# Fitting a helical minibinder to a Pseudonocardia amidase

A tyrosine stands at the start of a helix in our target, offering a broad ring to pack against and a hydroxyl for hydrogen bonding. The target is an amidase from an unclassified Pseudonocardia, possibly just one domain of it, and the binder has 93 residues.

Target sequence: MSVITKLRSEVDVVLTRLAAARAAGLPYETYLHRAHLQDLMDTAARHGVDPDTWVDRSTLPLPTLTDP

Starting binder: SPNLTPEEEKKRLIKILKMLTKEAKRAAKEVEKVAKKILKKVKEVVEKGELTEEDEGEIEDLVAALGRRIGIFKLTLDEFIKHAKRLIKVLKS

Structure prediction before any mutation:
């Protein structure tokens, strides 16, 4: 299995976990899965993948409160 | 809710503080895990004696990952402080 195929598989798993945490109203789990997703997106970008082809960022919760 | 007695609000806040304690512990453990990954990677680079562009990118990604976990930890502590202040108000009333 290639690095890109493995990354895509991990992204899909984390997206599922993120959606479940949001639906359950679990803010800690939501932020943790969002952080994990960003890790994977950064890794994908370093391997030449545009993460926006895998993930619609407009549907995601904001990153951690380190933003502002 | 507007219908909670002071005793009910106290019990609710204590339950929230207990939950936030557990979340803070988990968040701190996530910070530690990423910090250990950085240390491991740095040791590998030092041992081989060169820093490749791939190594640099990996370390930069890990530092960003660490920042995200630190942010979550801070969020948990801020929520704890907020609810602790509410509890103090309930106890004074």
């Amino acid at each position: 299995m290639s690095v890109i195929t493995k990354l895509r598989s991990e992204v899909d798993v984390v997206l599922t976990r993120l959606a479940a945490a949001r639906a359950a109203g679990l803010p800690y789990e939501t932020y943790l899965h969002r952080a994990h997703l960003q890790d994977l997106m950064d890794t994908a970008a370093r391997h030449g993948v545009d993460p926006d082809t895998w993930v619609d960022r407009s549907t995601l919760p904001l990153p951690t409160l380190t933003d502002p | 809710s507007p219908n909670l007695t002071p005793e009910e609000e106290k019990k609710r806040l204590i339950k929230i503080l207990k939950m936030l304690t557990k979340e803070a512990k988990r968040a701190a453990k996530e910070v530690e895990k990423v910090a250990k990954k950085i240390l491991k990677k740095v040791k590998e680079v030092v041992e081989k004696g060169e820093l490749t562009e791939e190594d640099e990118g990996e370390i930069e990604d890990l530092v960003a990952a660490l920042g995200r976990r630190i942010g979550i930890f801070k969020l948990t502590l801020d929520e704890f402080i907020k609810h602790a202040k509410r509890l103090i108000k309930v106890l004074k009333s």

Every structure and effect here is computed, by comparing predicted interfaces, and none is measured.

That tyrosine, Tyr28, forms a hydrophobic patch on the target with Tyr31, Leu32 and Leu65. Glu23, Arg26 and Glu30 from the binder's first helix lie against it, as do Ile72 and Leu75 from its second. Also on the second helix, Asp61, Arg68 and Arg69 meet a charged patch made of the target's Asp39, Asp42 and Arg46.

Each variant mutates the best binder so far, called the parent sequence, and is compared with it.

## 1. Asp61 to Ser, Arg68 to Gln

Here Asp61 to Ser with Arg68 to Gln sharply lowers predicted binding. Asp61 pairs with target Arg46, and Arg68 with target Asp39 and Asp42. Neutral replacements cannot form these salt bridges, which may be why no reliable complex emerges.

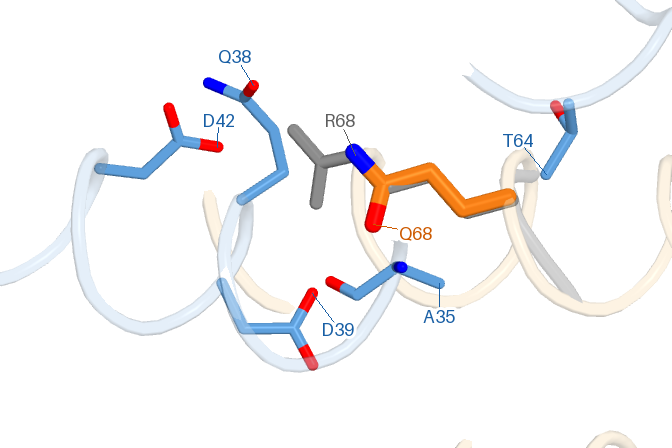
Arg68 to Gln overlaid on the parent pose, with the old side chain gray, the new one orange, and target residues including Asp39 and Asp42 blue. In every panel, a dashed line is a polar contact in that particular model; the text counts only contacts that most of the models share.

## 2. Lys10 to Ala, Glu30 to Phe

On the binder's first helix, Lys10 to Ala plus Glu30 to Phe greatly weakens modelled binding. Lys10 has no consistent partner, while Glu30 rests on target Leu32. A ring beside leucine sounds reasonable, but the variant's placement is uncertain and the contacts don't explain the loss.

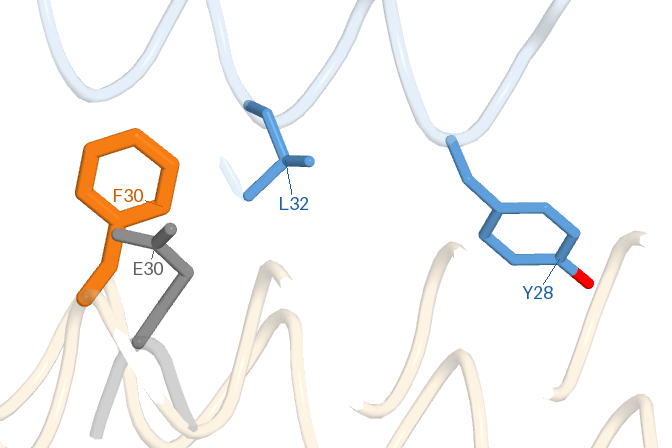
Glu30 to Phe beside target Tyr28 and Leu32.

## 3. Asp61 to Gln, Ile72 to Ala

Introduce Asp61 to Gln and Ile72 to Ala, and you get a steep decline in predicted binding. Gln61 trades a salt bridge for hydrogen bonds to target Thr43 and Arg46. Ala72 still reaches target Tyr28 and Tyr31 but loses Leu32 and Thr64. The lost charge and bulk probably outweigh new packing between binder Thr76 and target Tyr28.

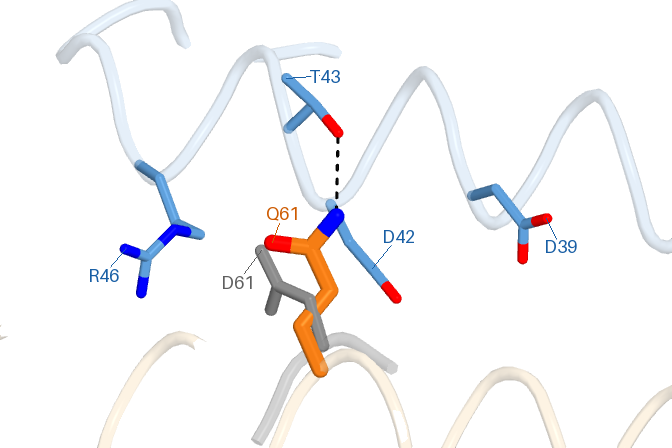
Asp61 to Gln with target Asp42, Thr43 and Arg46.

## 4. Ala27 to Glu, Gly71 to Ala

Here Ala27 to Glu with Gly71 to Ala cuts computed binding heavily. The original residues just graze target Tyr28 and Thr66, respectively. Larger ones may crowd the interface, though there is no dependable structure to check.

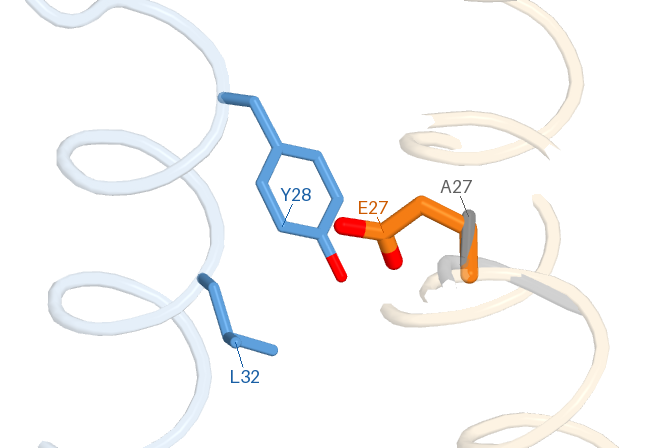
Ala27 to Glu overlaid on the parent pose, near target Tyr28 and Leu32.

## 5. Glu30 to Trp, Arg69 to Ala

With one mutation on each binder helix, Glu30 to Trp plus Arg69 to Ala is predicted to weaken binding severely. Tryptophan adds bulk beside target Leu32, and alanine removes a salt bridge to target Asp39. Either could account for the uncertain docking.

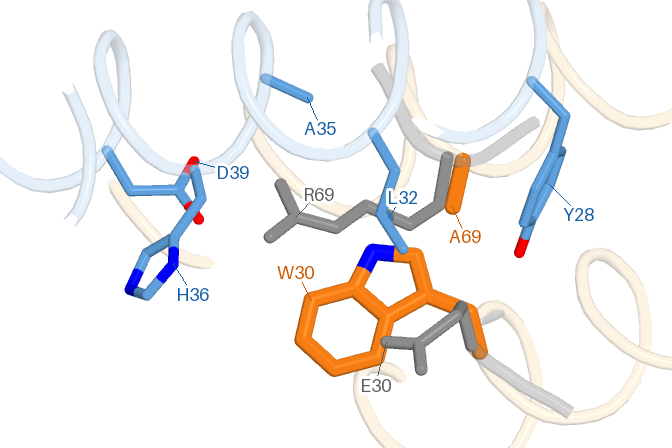
Glu30 to Trp and Arg69 to Ala overlaid on the parent pose, near target Leu32 and Asp39.

## 6. Ile72 to Ser, Leu75 to Trp

Introduce Ile72 to Ser and Leu75 to Trp, and expected binding plunges. Both original side chains press against target Tyr31 and its neighbours. Serine is likely too small and polar for this patch, or tryptophan too large, and the complex becomes poorly defined.

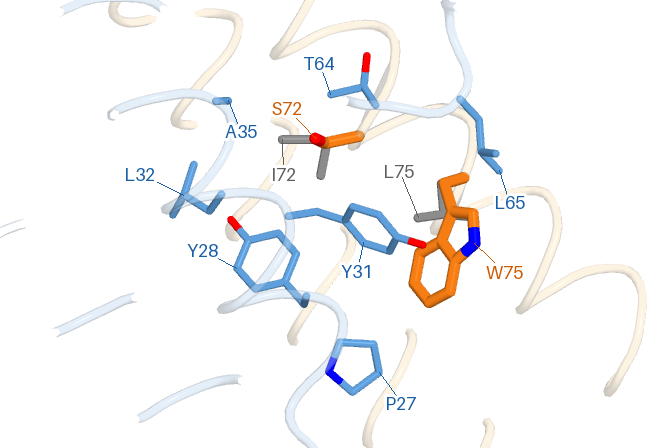
Ile72 to Ser and Leu75 to Trp overlaid on the parent pose, by target Tyr28, Tyr31 and Leu65.

## 7. Glu23 to Ala, Arg68 to Ile

Here Glu23 to Ala with Arg68 to Ile greatly lowers predicted binding and leaves the placement unclear. Alanine removes a negative charge near target Glu29, which ought to ease repulsion. Isoleucine, however, cannot pair with the target's aspartates, plausibly the larger effect.

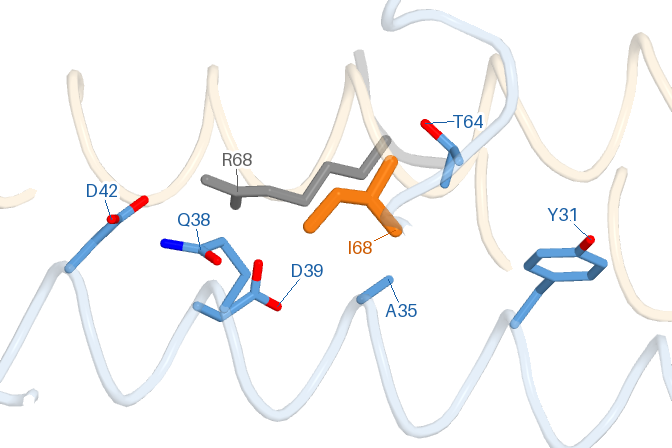
Arg68 to Ile overlaid on the parent pose, facing target Asp39 and Asp42.

## 8. Arg68 to Met, Leu75 to Gln

On the binder's second helix, Arg68 to Met plus Leu75 to Gln sharply weakens modelled binding. Methionine is long like arginine but uncharged, while glutamine puts a polar group where leucine meets target Tyr31 and Leu65. Both patches may suffer, and no trustworthy arrangement appears.

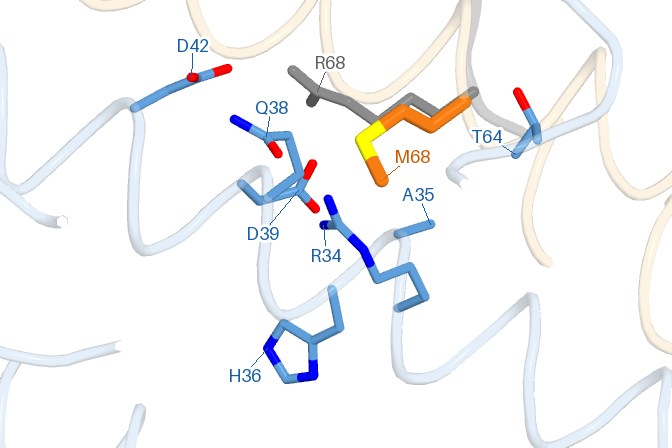
Arg68 to Met overlaid on the parent pose, near target Gln38, Asp39 and Asp42.

## 9. Ala27 to Gly, Asp61 to Pro

Introduce Ala27 to Gly and Asp61 to Pro, and the result is a large predicted decline. New backbone hydrogen bonds link binder Gly27 and Glu23 to target Tyr28, and binder Gly57 to target Arg46. Proline, though, gives up the Arg46 salt bridge and may strain the second helix.

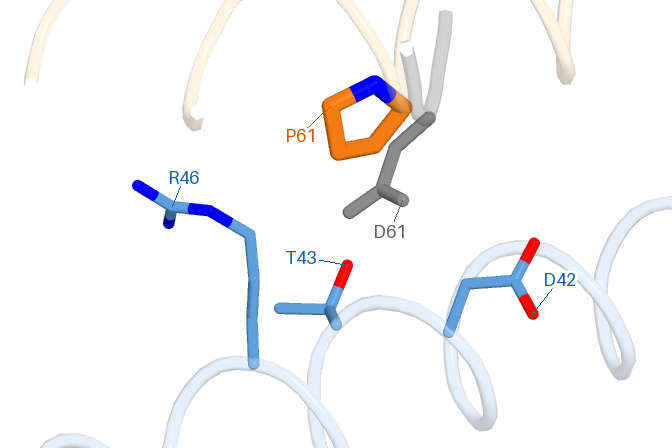
Asp61 to Pro beside target Asp42, Thr43 and Arg46.

## 10. Ala27 to Gln, Arg68 to Leu

Here Ala27 to Gln with Arg68 to Leu lowers computed binding steeply, with no credible complex. Glutamine may be too long for the space beside target Tyr28, and leucine forfeits the salt bridges to target Asp39 and Asp42.

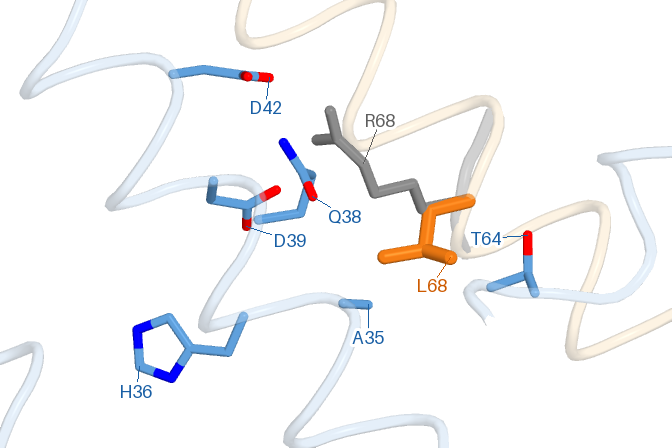
Arg68 to Leu overlaid on the parent pose, near target Ala35, Asp39 and Asp42.

## 11. Arg68 to Leu, Arg69 to Trp

At adjacent binder positions, Arg68 to Leu plus Arg69 to Trp greatly weakens predicted binding. Both arginines lie across target Ala35 and pair with Asp39. Hydrophobic replacements strip that acidic surface of its partners, a likely reason the binder finds no clear position.

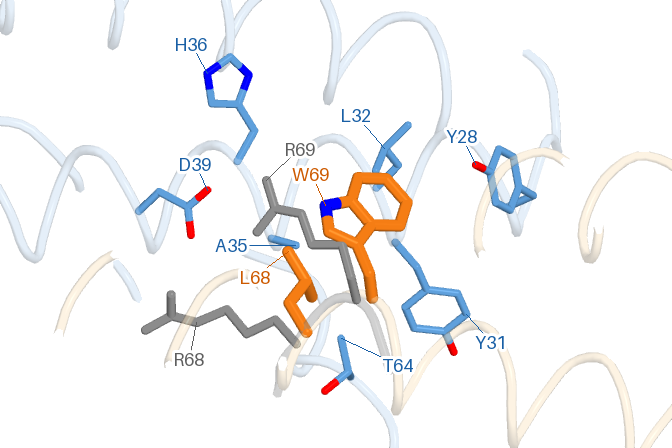
Arg68 to Leu and Arg69 to Trp overlaid on the parent pose, near target Ala35, His36 and Asp39.

## 12. Glu23 to Trp, Thr76 to Val

Introduce Glu23 to Trp and Thr76 to Val, and you get an improvement in predicted binding. Glu23 touches target Tyr28 but sits near the like-charged Glu29, whereas Trp23 spreads across target Pro27, Tyr28 and Leu65. Thr76 only brushes Tyr28, while Val76 packs against Leu65. Binder Leu20, Glu79 and His83 also pick up target Thr66, Glu79 through a hydrogen bond.

Better hydrophobic coverage and less repulsion are plausible causes, though neither mutation is tested alone. Both join the parent sequence.

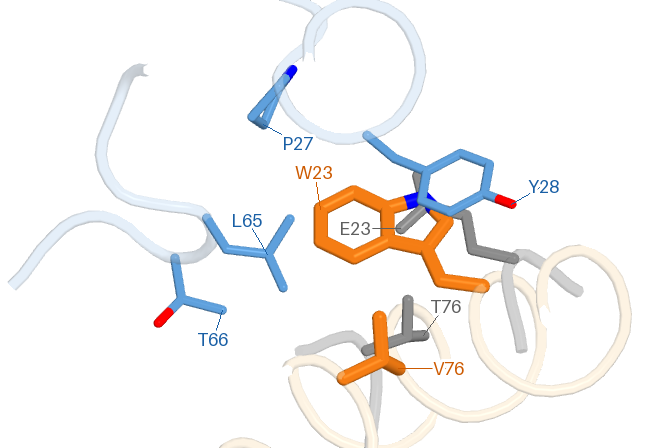
Glu23 to Trp and Thr76 to Val with target Pro27, Tyr28, Leu65 and Thr66.

## 13. Glu30 to Arg, Gly57 to Asn

Here Glu30 to Arg with Gly57 to Asn sharply lowers modelled binding. Arg30 keeps the contact with target Leu32, and Asn57 gains packing against target Arg46. Yet binder Ala27 and Val76 lose their packing on target Tyr28 and Leu65, suggesting a looser fit at the hydrophobic patch.

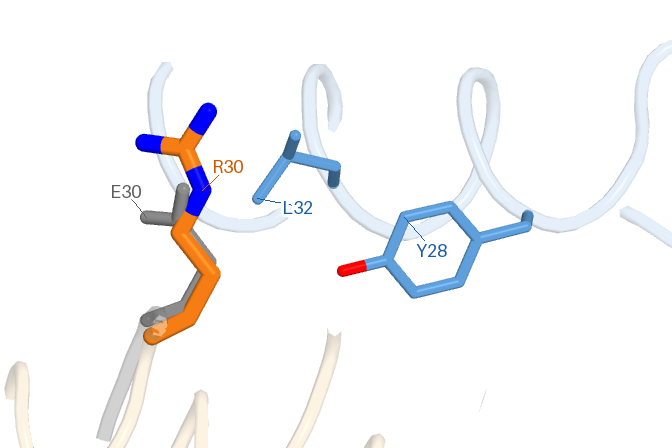
Glu30 to Arg near target Tyr28 and Leu32.

## 14. Met19 to Lys, Ala27 to Ser

Along the binder's first helix, Met19 to Lys plus Ala27 to Ser strengthens predicted binding. In this parent sequence, Ala27 packs against target Tyr28 and shares a backbone hydrogen bond with it. Serine keeps that bond and adds another, so a small polar side chain seems to suit the spot.

Met19 only grazes target Thr66 and Lys19 has no regular partner, but an indirect contribution remains possible. Target Leu32 now meets binder Arg26 and Ile72 instead of Glu30, while binder Leu20 and Trp23 release target Thr66 and Pro27, respectively. Both mutations are carried forward.

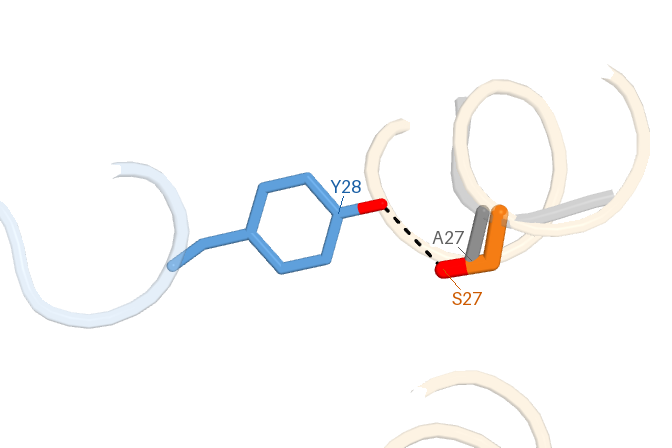
Ala27 to Ser beside target Tyr28.

## 15. Arg69 to Phe, Leu75 to Met

Introduce Arg69 to Phe and Leu75 to Met, and expected binding falls a long way. Phenylalanine cannot form the salt bridge to target Asp39, and methionine may fit target Tyr31 and Leu65 less snugly. The structure is too uncertain to tell which matters.

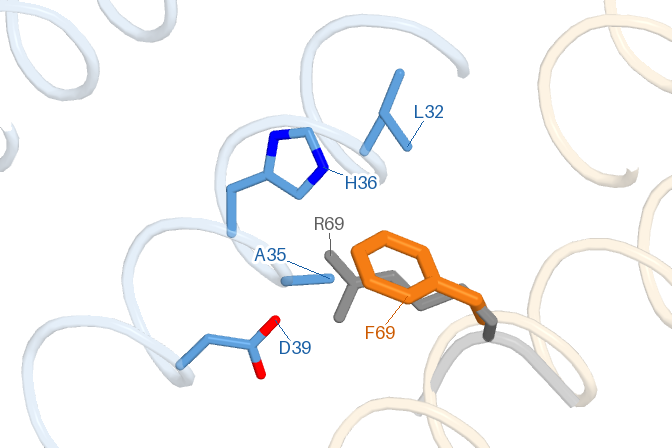
Arg69 to Phe near target Ala35, His36 and Asp39.

## 16. Trp23 to Asp, Glu79 to Asn

Here Trp23 to Asp with Glu79 to Asn greatly lowers computed binding. Asp23 loses target Leu65 and returns a negative charge to the neighbourhood of Glu29. The hydrogen bonds from binder positions 79 and 27 to target Thr66 and Tyr28 are lost too. A new salt bridge from binder Lys19 to target Glu29 apparently cannot compensate.

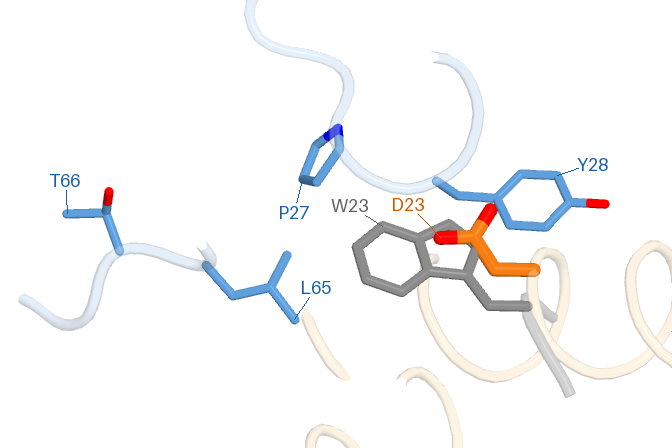
Trp23 to Asp with target Pro27, Tyr28 and Leu65.

## 17. Trp23 to Met, Val76 to Ala

Two smaller hydrophobic side chains in the binder, from Trp23 to Met and Val76 to Ala, weaken predicted binding severely. Met23 still reaches target Tyr28 and Leu65, but Ala76 loses the Tyr28 packing that valine now provides. Binder Glu60 gains a salt bridge to target Arg46, which seemingly counts for less than the missing bulk.

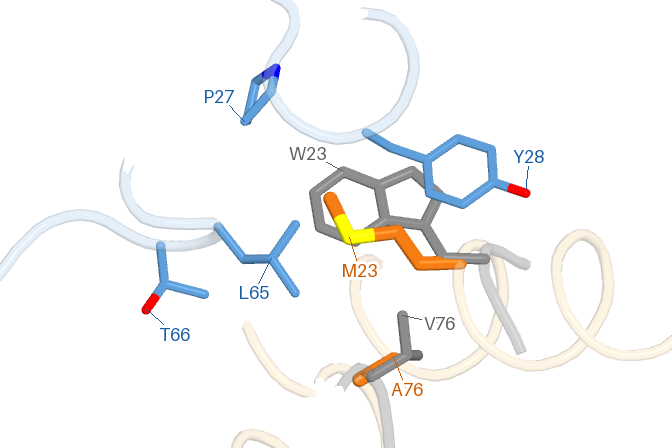
Trp23 to Met and Val76 to Ala around target Tyr28 and Leu65.

## 18. Arg68 to Asn, Glu79 to Ile

Introduce Arg68 to Asn and Glu79 to Ile, and you get a large decline in modelled binding. Asn68 hardly reaches target Asp39 and makes neither salt bridge. Ile79 swaps the hydrogen bond to target Thr66 for packing on Leu65. Fresh contacts from binder Leu20 and Trp23 to target Pro68 appear to be a poor exchange.

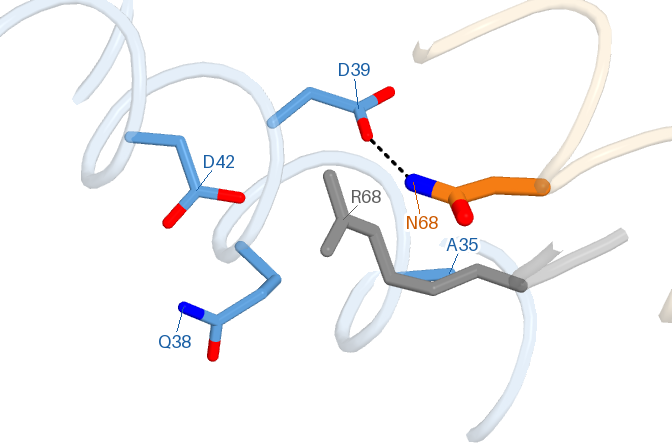
Arg68 to Asn facing target Asp39 and Asp42.

## 19. Trp23 to Val, Arg69 to Leu

Here Trp23 to Val with Arg69 to Leu sharply lowers predicted binding, leaving no convincing complex. Valine offers much less surface to target Tyr28 and Leu65, and leucine cannot pair with target Asp39, so both may contribute.

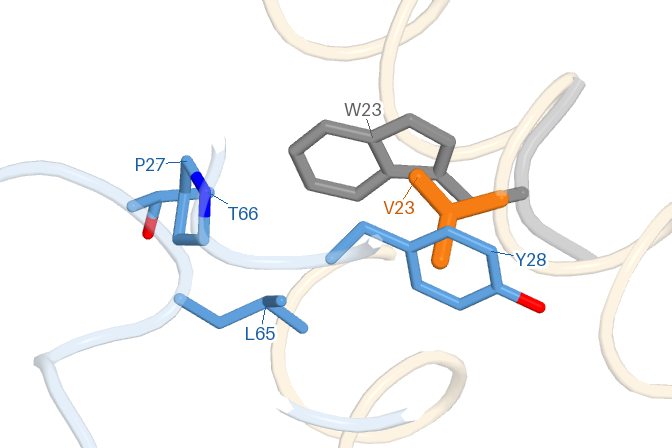
Trp23 to Val overlaid on the parent pose, near target Tyr28 and Leu65.

## The resulting design

The best design is variant 14, which carries Met19 to Lys, Glu23 to Trp, Ala27 to Ser and Thr76 to Val. It is predicted to bind far better than the starting binder, with a confidently modelled interface.

Final binder: SPNLTPEEEKKRLIKILKKLTKWAKRSAKEVEKVAKKILKKVKEVVEKGELTEEDEGEIEDLVAALGRRIGIFKLVLDEFIKHAKRLIKVLKS

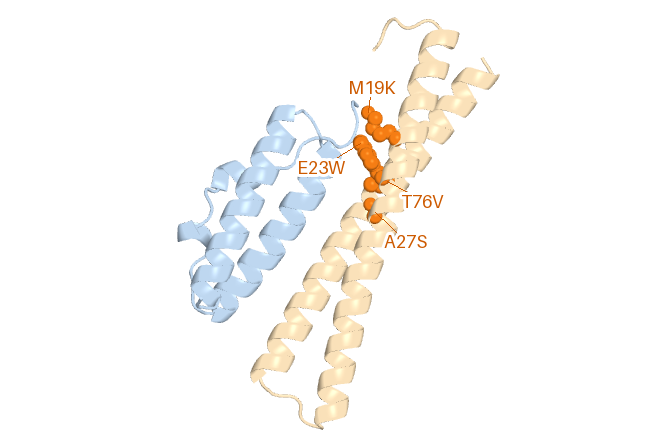
The final complex, with the target pale blue, the binder pale orange and the side chains that differ from the start as orange spheres.

## What this target wants

At the target's hydrophobic patch, the predictions favor generous nonpolar coverage. A large aromatic at binder position 23 and valine at 76 meet target Tyr28, while binder Arg26, Ile72 and Leu75 cover target Tyr31, Leu32 and Leu65 between them. A small hydrogen-bonding residue suits position 27, and binder Glu79 and His83 hold target Thr66.

At the charged patch, they favor complementary charges: arginines at binder positions 68 and 69 for the target's aspartates, and aspartate at 61 for its Arg46. Every variant that replaces one of these three fares far worse, although always with two mutations at once.

With that caveat, the predictions argue against removing those charges, shrinking the hydrophobic contacts or making them polar, placing long side chains at binder position 27 or bulkier ones at 30, and putting an acid at 23, next to the target's Glu29.